Q: What chemical problem does this site pose?

A: The target, a tetratricopeptide repeat protein from Lacisediminimonas, presents a mostly helical surface where leucines and a tryptophan lie among charged, largely acidic residues. A binder has to cover the greasy parts while accommodating the charges. All structures and effects on binding here are computed, not measured.

Q: The target sequence is: MEALCERPVFAARETGPAFTLGAVISITGWSERTVWRRLSAGSITRVGPASSGSRVLVTWKSVEPHARLKLDRDGLALLCSADTGDAESQNDLALLFLAHRLQSGAAYWLQQAARGGHADAMHWLGRCYLGGEGVPQDRNRGLMWLARSACTGHLISDALLSALCGRFVDAPVGKASSDMDSAG

The starting design, an 89-residue minibinder, is: DDDDDDDDDRPNERAIRALRRLKYALEYLISSGADEAELAAILRLRLSDVRRVLRNRGNPEIQELLEELIELVKRHGSGEAAVILRALL

In silico complex, binder last:
Amino acid sequence: MEALCERPVFAARETGPAFTLGAVISITGWSERTVWRRLSAGSITRVGPASSGSRVLVTWKSVEPHARLKLDRDGLALLCSADTGDAESQNDLALLFLAHRLQSGAAYWLQQAARGGHADAMHWLGRCYLGGEGVPQDRNRGLMWLARSACTGHLISDALLSALCGRFVDAPVGKASSDMDSAG
Amino acid sequence: DDDDDDDDDRPNERAIRALRRLKYALEYLISSGADEAELAAILRLRLSDVRRVLRNRGNPEIQELLEELIELVKRHGSGEAAVILRALL
């Protein structure tokens, strides 16, 4: 197929990667309304017929100039894998976004992975709620997500909960509790 | 011999992903103001998981990523974290 279109600048580029609206929002920072406005105006390009009832997919080529983070090949592959529903990729992408301060996009991917049961994503989502990063600050919701993560056997979440809640959250067995010393 | 290209169980690919995940996590924690003690504690816990998947430390890509991580934490001034990471080299 590629051999039939030597160097088309307009049509054959639609064969590149394409992403859901959620993925587009996560890397552009746009509202859903802004995405629809840009689709209607033709400044970003959807793939396939709009009447199919399937997810709207937008070409990466049309979104890339508006991305708030420049992705190399590994980053783009990660975005592709995350958008197909792979929870480990969603977690990794979220950490990439957090490292680059794309907090709302990170929270989006963490929520997808955490709701699918991914323990490390629950951990990072919990931290986001504790710090108000990409989500409104909510200490109780942060602790809830950390606890869910710890219940799967996630060691980092268990250790963090112990530190935040003191000695009663599964403290090491057999050690004298420093908080309960008789020195009062 | 162990070139099962379509198998995502390849030890090097899992180790590379784990180290990249650690790199992004450290970059985030550093930018969020984590102190040396917090970084060292998180590294100790996360390194036990990384060691479980890190079967070929001689791999050049893995060594390069480890050196990147060491430079990241040294630039932050976290000597204890750098020592922890060097135990993987």

With the start as the running best, what does the binder mutation Tyr24Val do?

A: It is predicted to weaken binding greatly. In the binder's first helix, Tyr24 rests against target Leu95, Leu96 and Ala99. Valine is probably too short to cover them, though the variant has no reliable pose to confirm this.

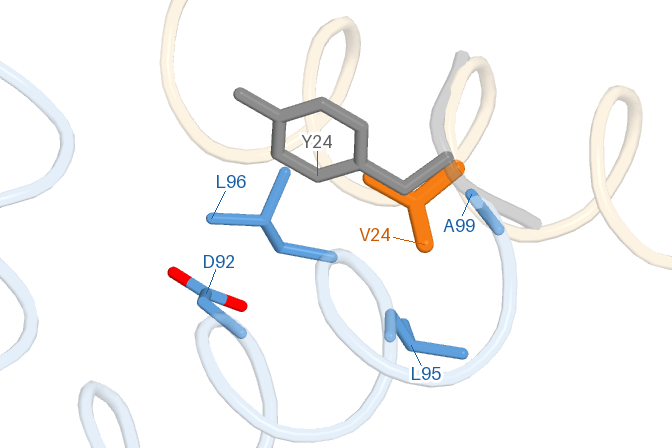
Tyr24Val is overlaid on the earlier pose near target Leu95, Leu96 and Ala99, with the old side chain gray, the new one orange and target residues blue. The close-ups each come from a single predicted structure, whose polar contacts are dashed; only those that persist from model to model count as bonds in the text.

Q: What about Arg20His, Tyr28Lys and Leu29Phe together?

A: They are predicted to be very harmful. In the running best, Arg20 forms a salt bridge with target Asp74, Tyr28 touches target Leu98 and Trp124 and hydrogen-bonds to Glu133, and Leu29 also meets Trp124. The variant cannot be placed with confidence, and no single mutation can be blamed.

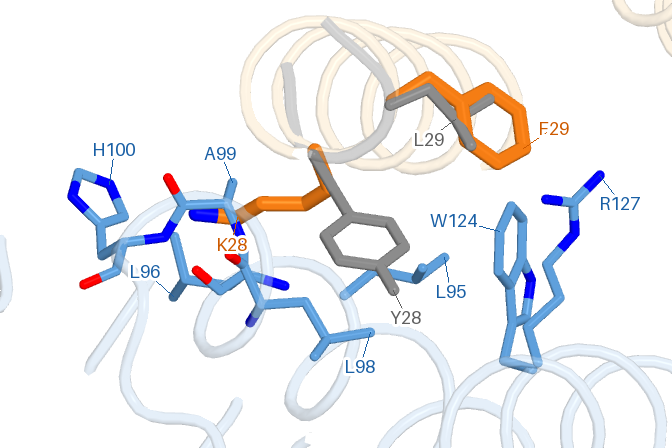
Tyr28Lys and Leu29Phe are overlaid on the earlier pose near target Leu98, Trp124 and Arg127.

Q: And Tyr24Phe?

A: It is predicted to diminish binding sharply. Phenylalanine keeps the ring and lacks only the hydroxyl, yet the pose becomes uncertain. Tyrosine's nonpolar contacts do not explain this.

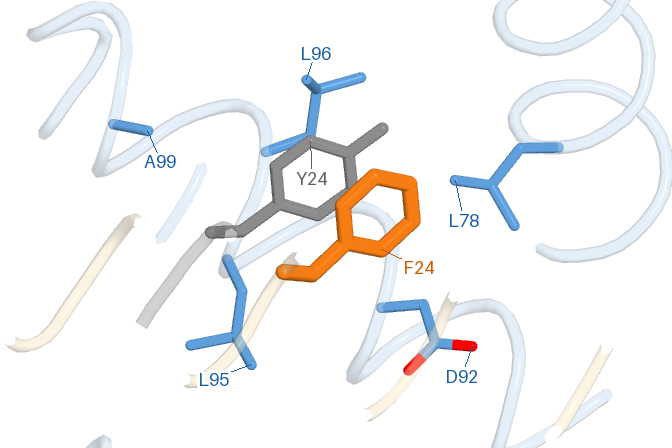
Tyr24Phe is shown with target Leu78, Asp92, Leu95, Leu96 and Ala99.

Q: How do Arg21Lys, Tyr28Val and Glu38Asp fare?

A: The set is predicted to weaken binding severely. Arg21 pairs with target Glu88 and Asp92, while Glu38, in the second helix, pairs with target Arg127. The charges survive, but shorter side chains and the loss of Tyr28's ring may spoil the fit. No dependable pose emerges.

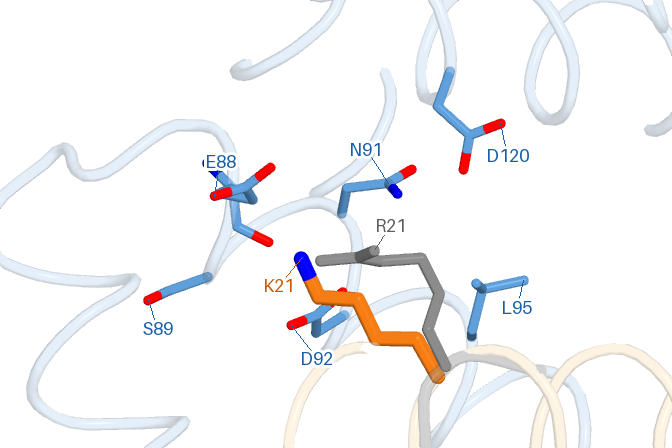
Arg21Lys is overlaid on the earlier pose near target Glu88, Asp92 and Asp120.

Q: What does Ser31Gln do?

A: It is predicted to strengthen binding. Serine, in the first helix, only grazes target Arg101. Glutamine lies against that residue and hydrogen-bonds to the backbone of target Ala99, so extra reach with a polar tip probably helps. This design becomes the running best.

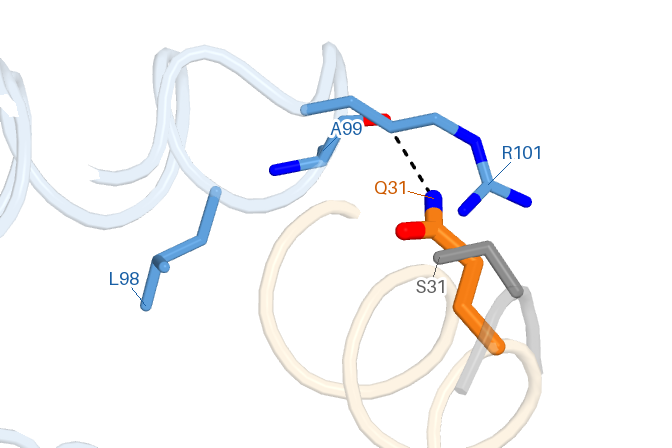
Ser31Gln is shown with target Leu98, Ala99 and Arg101.

Q: What happens with Arg20Ile, Tyr24Trp and Glu38Asn?

A: They are predicted to be very harmful. Trp24 keeps tyrosine's contacts and adds target Leu78 and Asp92. However, the salt bridges to target Asp74 and Arg127 disappear, and binder Glu27 leaves target Ala99. Those losses may outweigh the wider coverage.

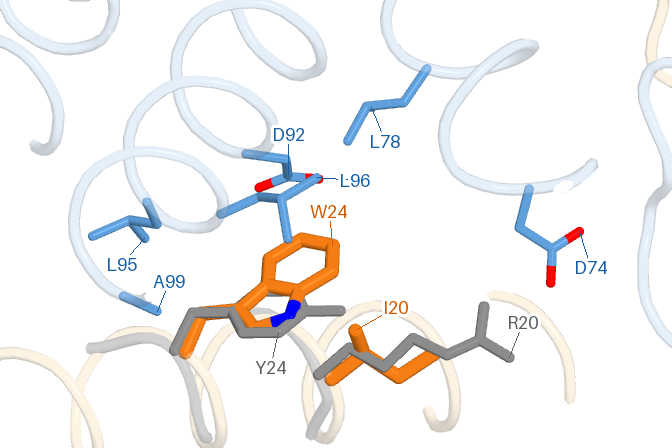
Tyr24Trp and Arg20Ile are shown with target Asp74, Leu78, Asp92 and Leu95.

Q: And Gln31Met, Glu38Asp and Leu45Ile?

A: This design is predicted to diminish binding. Asp38 still pairs with target Arg127, and Ile45, in the second helix, adds target Leu155 to the existing Ile156 contact. Met31 touches target Ala99 and Arg101 but gives up the backbone hydrogen bond, a plausible though unisolated cause.

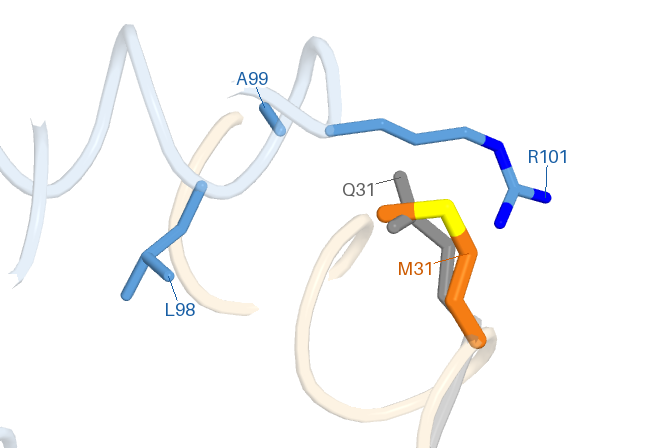
Gln31Met is shown with target Leu98, Ala99 and Arg101.

Q: What about Glu61Arg, in the third helix?

A: It is predicted to be harmless, with no clear gain. It removes a negative charge near target Asp74, but the arginine only brushes that residue. The running best keeps Glu61.

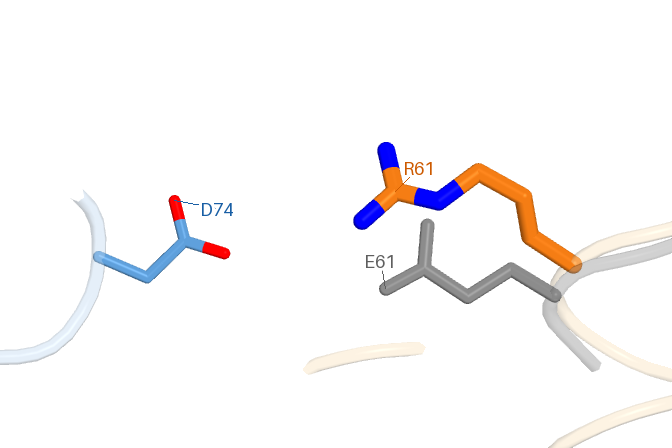
Glu61Arg is shown with target Asp74.

Q: How do Arg21Lys, Ile42Trp and Arg46Ile do?

A: Together they are predicted to weaken binding greatly. Lys21 keeps the salt bridge to target Glu88 but trades the one to Asp92 for Asp120. In the second helix, Ile46 loses arginine's pairing with target Asp120, while Trp42 lies against target His123 and Ile156, where isoleucine made little contact. The added bulk apparently cannot offset the altered charge network.

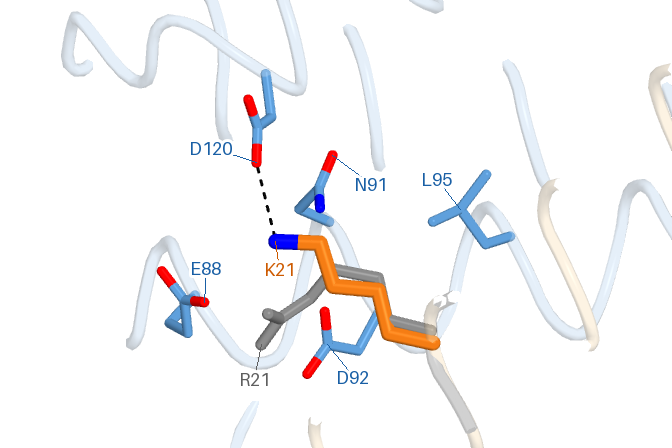
Arg21Lys is shown with target Glu88, Asp92, Leu95 and Asp120.

Q: And Arg17Ser, Tyr28Arg and Gln31Tyr?

A: They are predicted to be highly harmful. Arg17, in the first helix, hydrogen-bonds to target Ser89 and pairs with Asp92. Its charge goes, along with Tyr28's ring and Gln31's amide. Any of these could matter, and the resulting pose is unreliable.

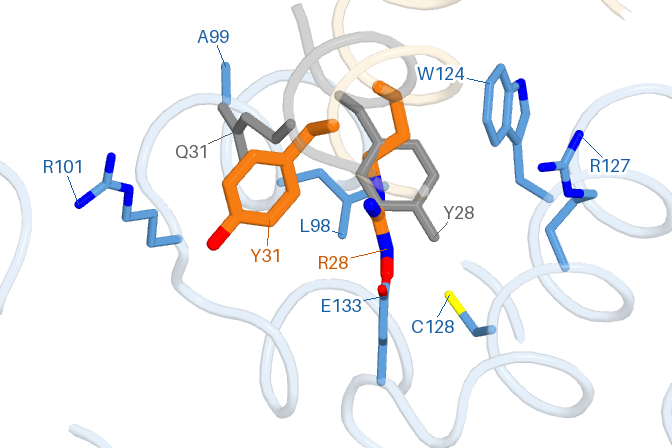
Tyr28Arg and Gln31Tyr are shown with target Ala99, Arg101, Trp124 and Glu133.

Q: What does Asp4Glu do?

A: It is predicted to leave binding essentially unchanged. Neither acid in this binder loop makes lasting contact with the target, and Asp4 stays.

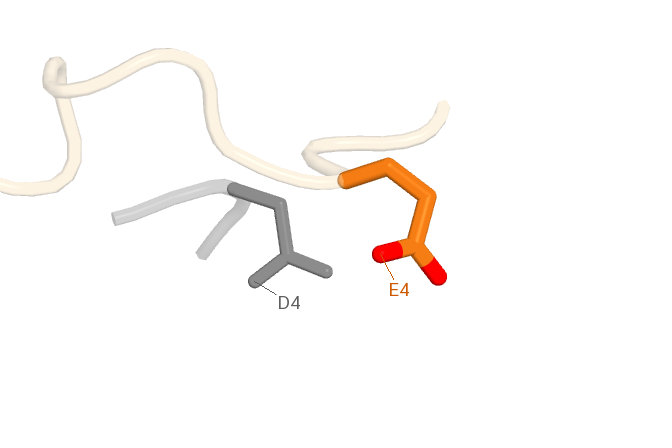
Asp4Glu is shown, with no target residue close enough to draw.

Q: What about Arg17Glu, Glu38Lys and Leu45Glu?

A: These are predicted to diminish binding drastically. In the earlier pose, they would put an acid by target Asp92, a base by target Arg127 and a charge against nonpolar target Ile156. Repulsion and burial of charge are likely costs, but no trustworthy pose shows them.

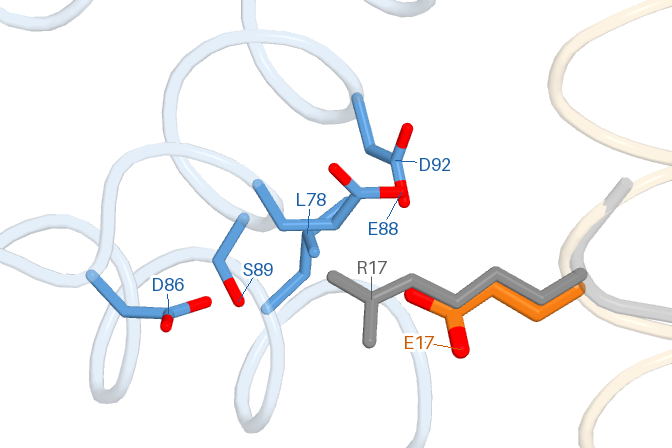
Arg17Glu is overlaid on the earlier pose near target Glu88, Ser89 and Asp92.

Q: And Glu27Ile, Ala41Phe and Glu61Arg?

A: The combination is predicted to boost binding. Ile27, in the first helix, keeps the contact with target Ala99 using a nonpolar side chain. Phe41, in the second, reaches target Ala159, where alanine had no stable contact. Arg61 now forms a salt bridge with target Asp74. It made no clear difference alone, so the gain seems to need at least one of the others. All three join the running best.

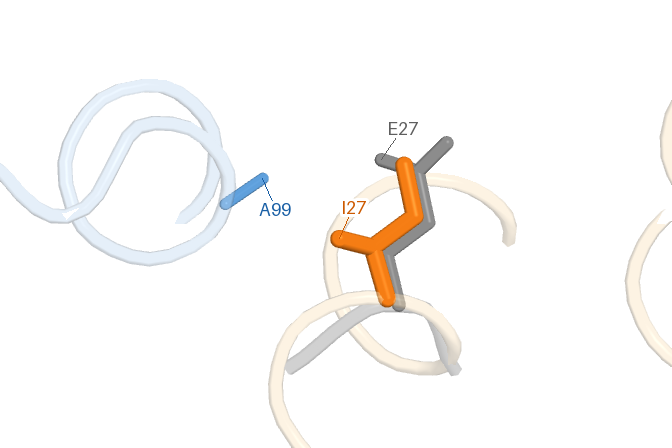
Glu27Ile is shown with target Ala99.

Q: How do Leu29Thr, Glu38Gln and Arg46Tyr fare?

A: They are predicted to be harmful. Tyr46 hydrogen-bonds to target Trp124 and still touches Ile156, but the pairing with target Asp120 is gone. Thr29 loses leucine's contacts with target Trp124 and Arg127, Gln38 loses the Arg127 salt bridge, and binder Ile42 slips off target Ile156. The new bond probably cannot repay all that.

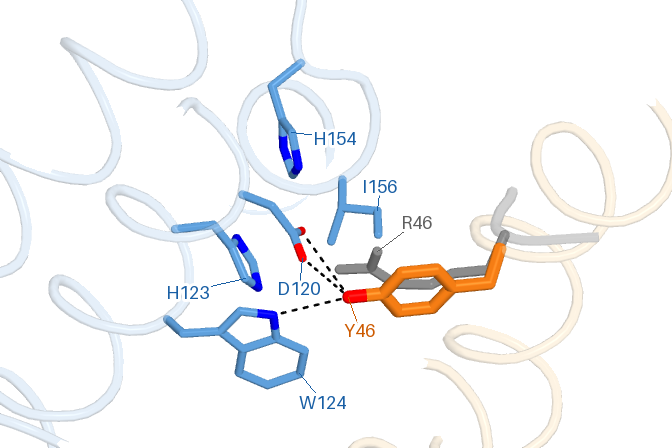
Arg46Tyr is shown with target Asp120, Trp124 and Ile156.

Q: What about Tyr24Arg, Tyr28Lys and Phe41Leu?

A: They are predicted to weaken binding heavily. The binder adopts a different pose: Arg24 has no lasting contact, Lys28 moves to target Asp158 and Ala159, and Leu41 shifts from target Ala159 to Leu130. This suggests that the aromatic rings help fix its orientation.

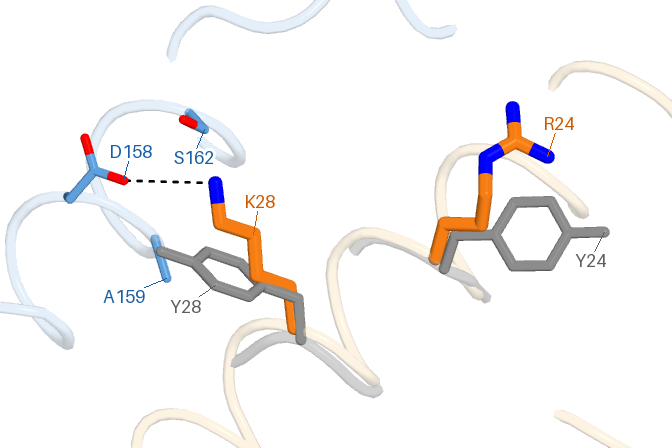
Tyr28Lys and Tyr24Arg are shown near target Asp158, Ala159 and Ser162, with the old binder overlaid on the new pose.

Q: And Ile42Val?

A: It is predicted to be harmless, though no improvement. Isoleucine sits against target Ile156, whereas valine only skims that residue and Arg127, so this contact appears dispensable. Ile42 stays.

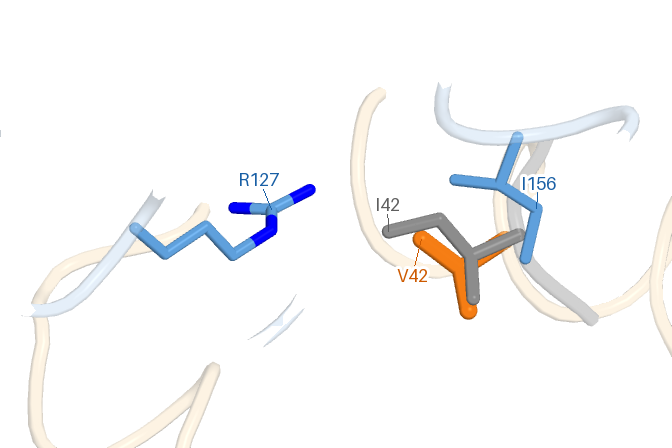
Ile42Val is shown with target Arg127 and Ile156.

Q: Which design is best overall?

A: The one carrying Glu27Ile, Ser31Gln, Ala41Phe and Glu61Arg. It is predicted to bind far better than the start, with a confidently modelled interface.

Its sequence is: DDDDDDDDDRPNERAIRALRRLKYALIYLIQSGADEAELAFILRLRLSDVRRVLRNRGNPRIQELLEELIELVKRHGSGEAAVILRALL

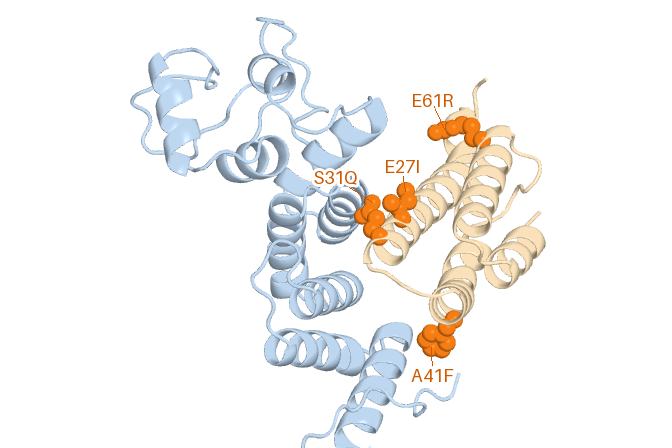
The final complex is shown with the target pale blue, the binder pale orange and side chains that differ from the start as orange spheres.

Q: What does this target want from a binder?

A: The predictions favor a nonpolar centre bordered by matched charges. Binder Tyr24 covers target Leu95, Leu96 and Ala99, and even phenylalanine fails to replace it. Tyr28 and Leu29 meet target Trp124, with Tyr28 also hydrogen-bonding to Glu133. Gln31 supplies a long polar side chain for the backbone of target Ala99. Nonpolar residues appear to suit binder positions 27, 41 and 45, facing target Ala99, Ala159 and Ile156.

Around these, the predictions favor arginines at binder positions 17, 20, 21, 46 and perhaps 61, facing the target's acids, and an acid at 38 for target Arg127. They disfavor replacing the central tyrosines, reversing charges or giving up salt bridges for bulk. Apart from positions 24 and 31, that advice rests largely on grouped mutations, so each residue's share remains uncertain.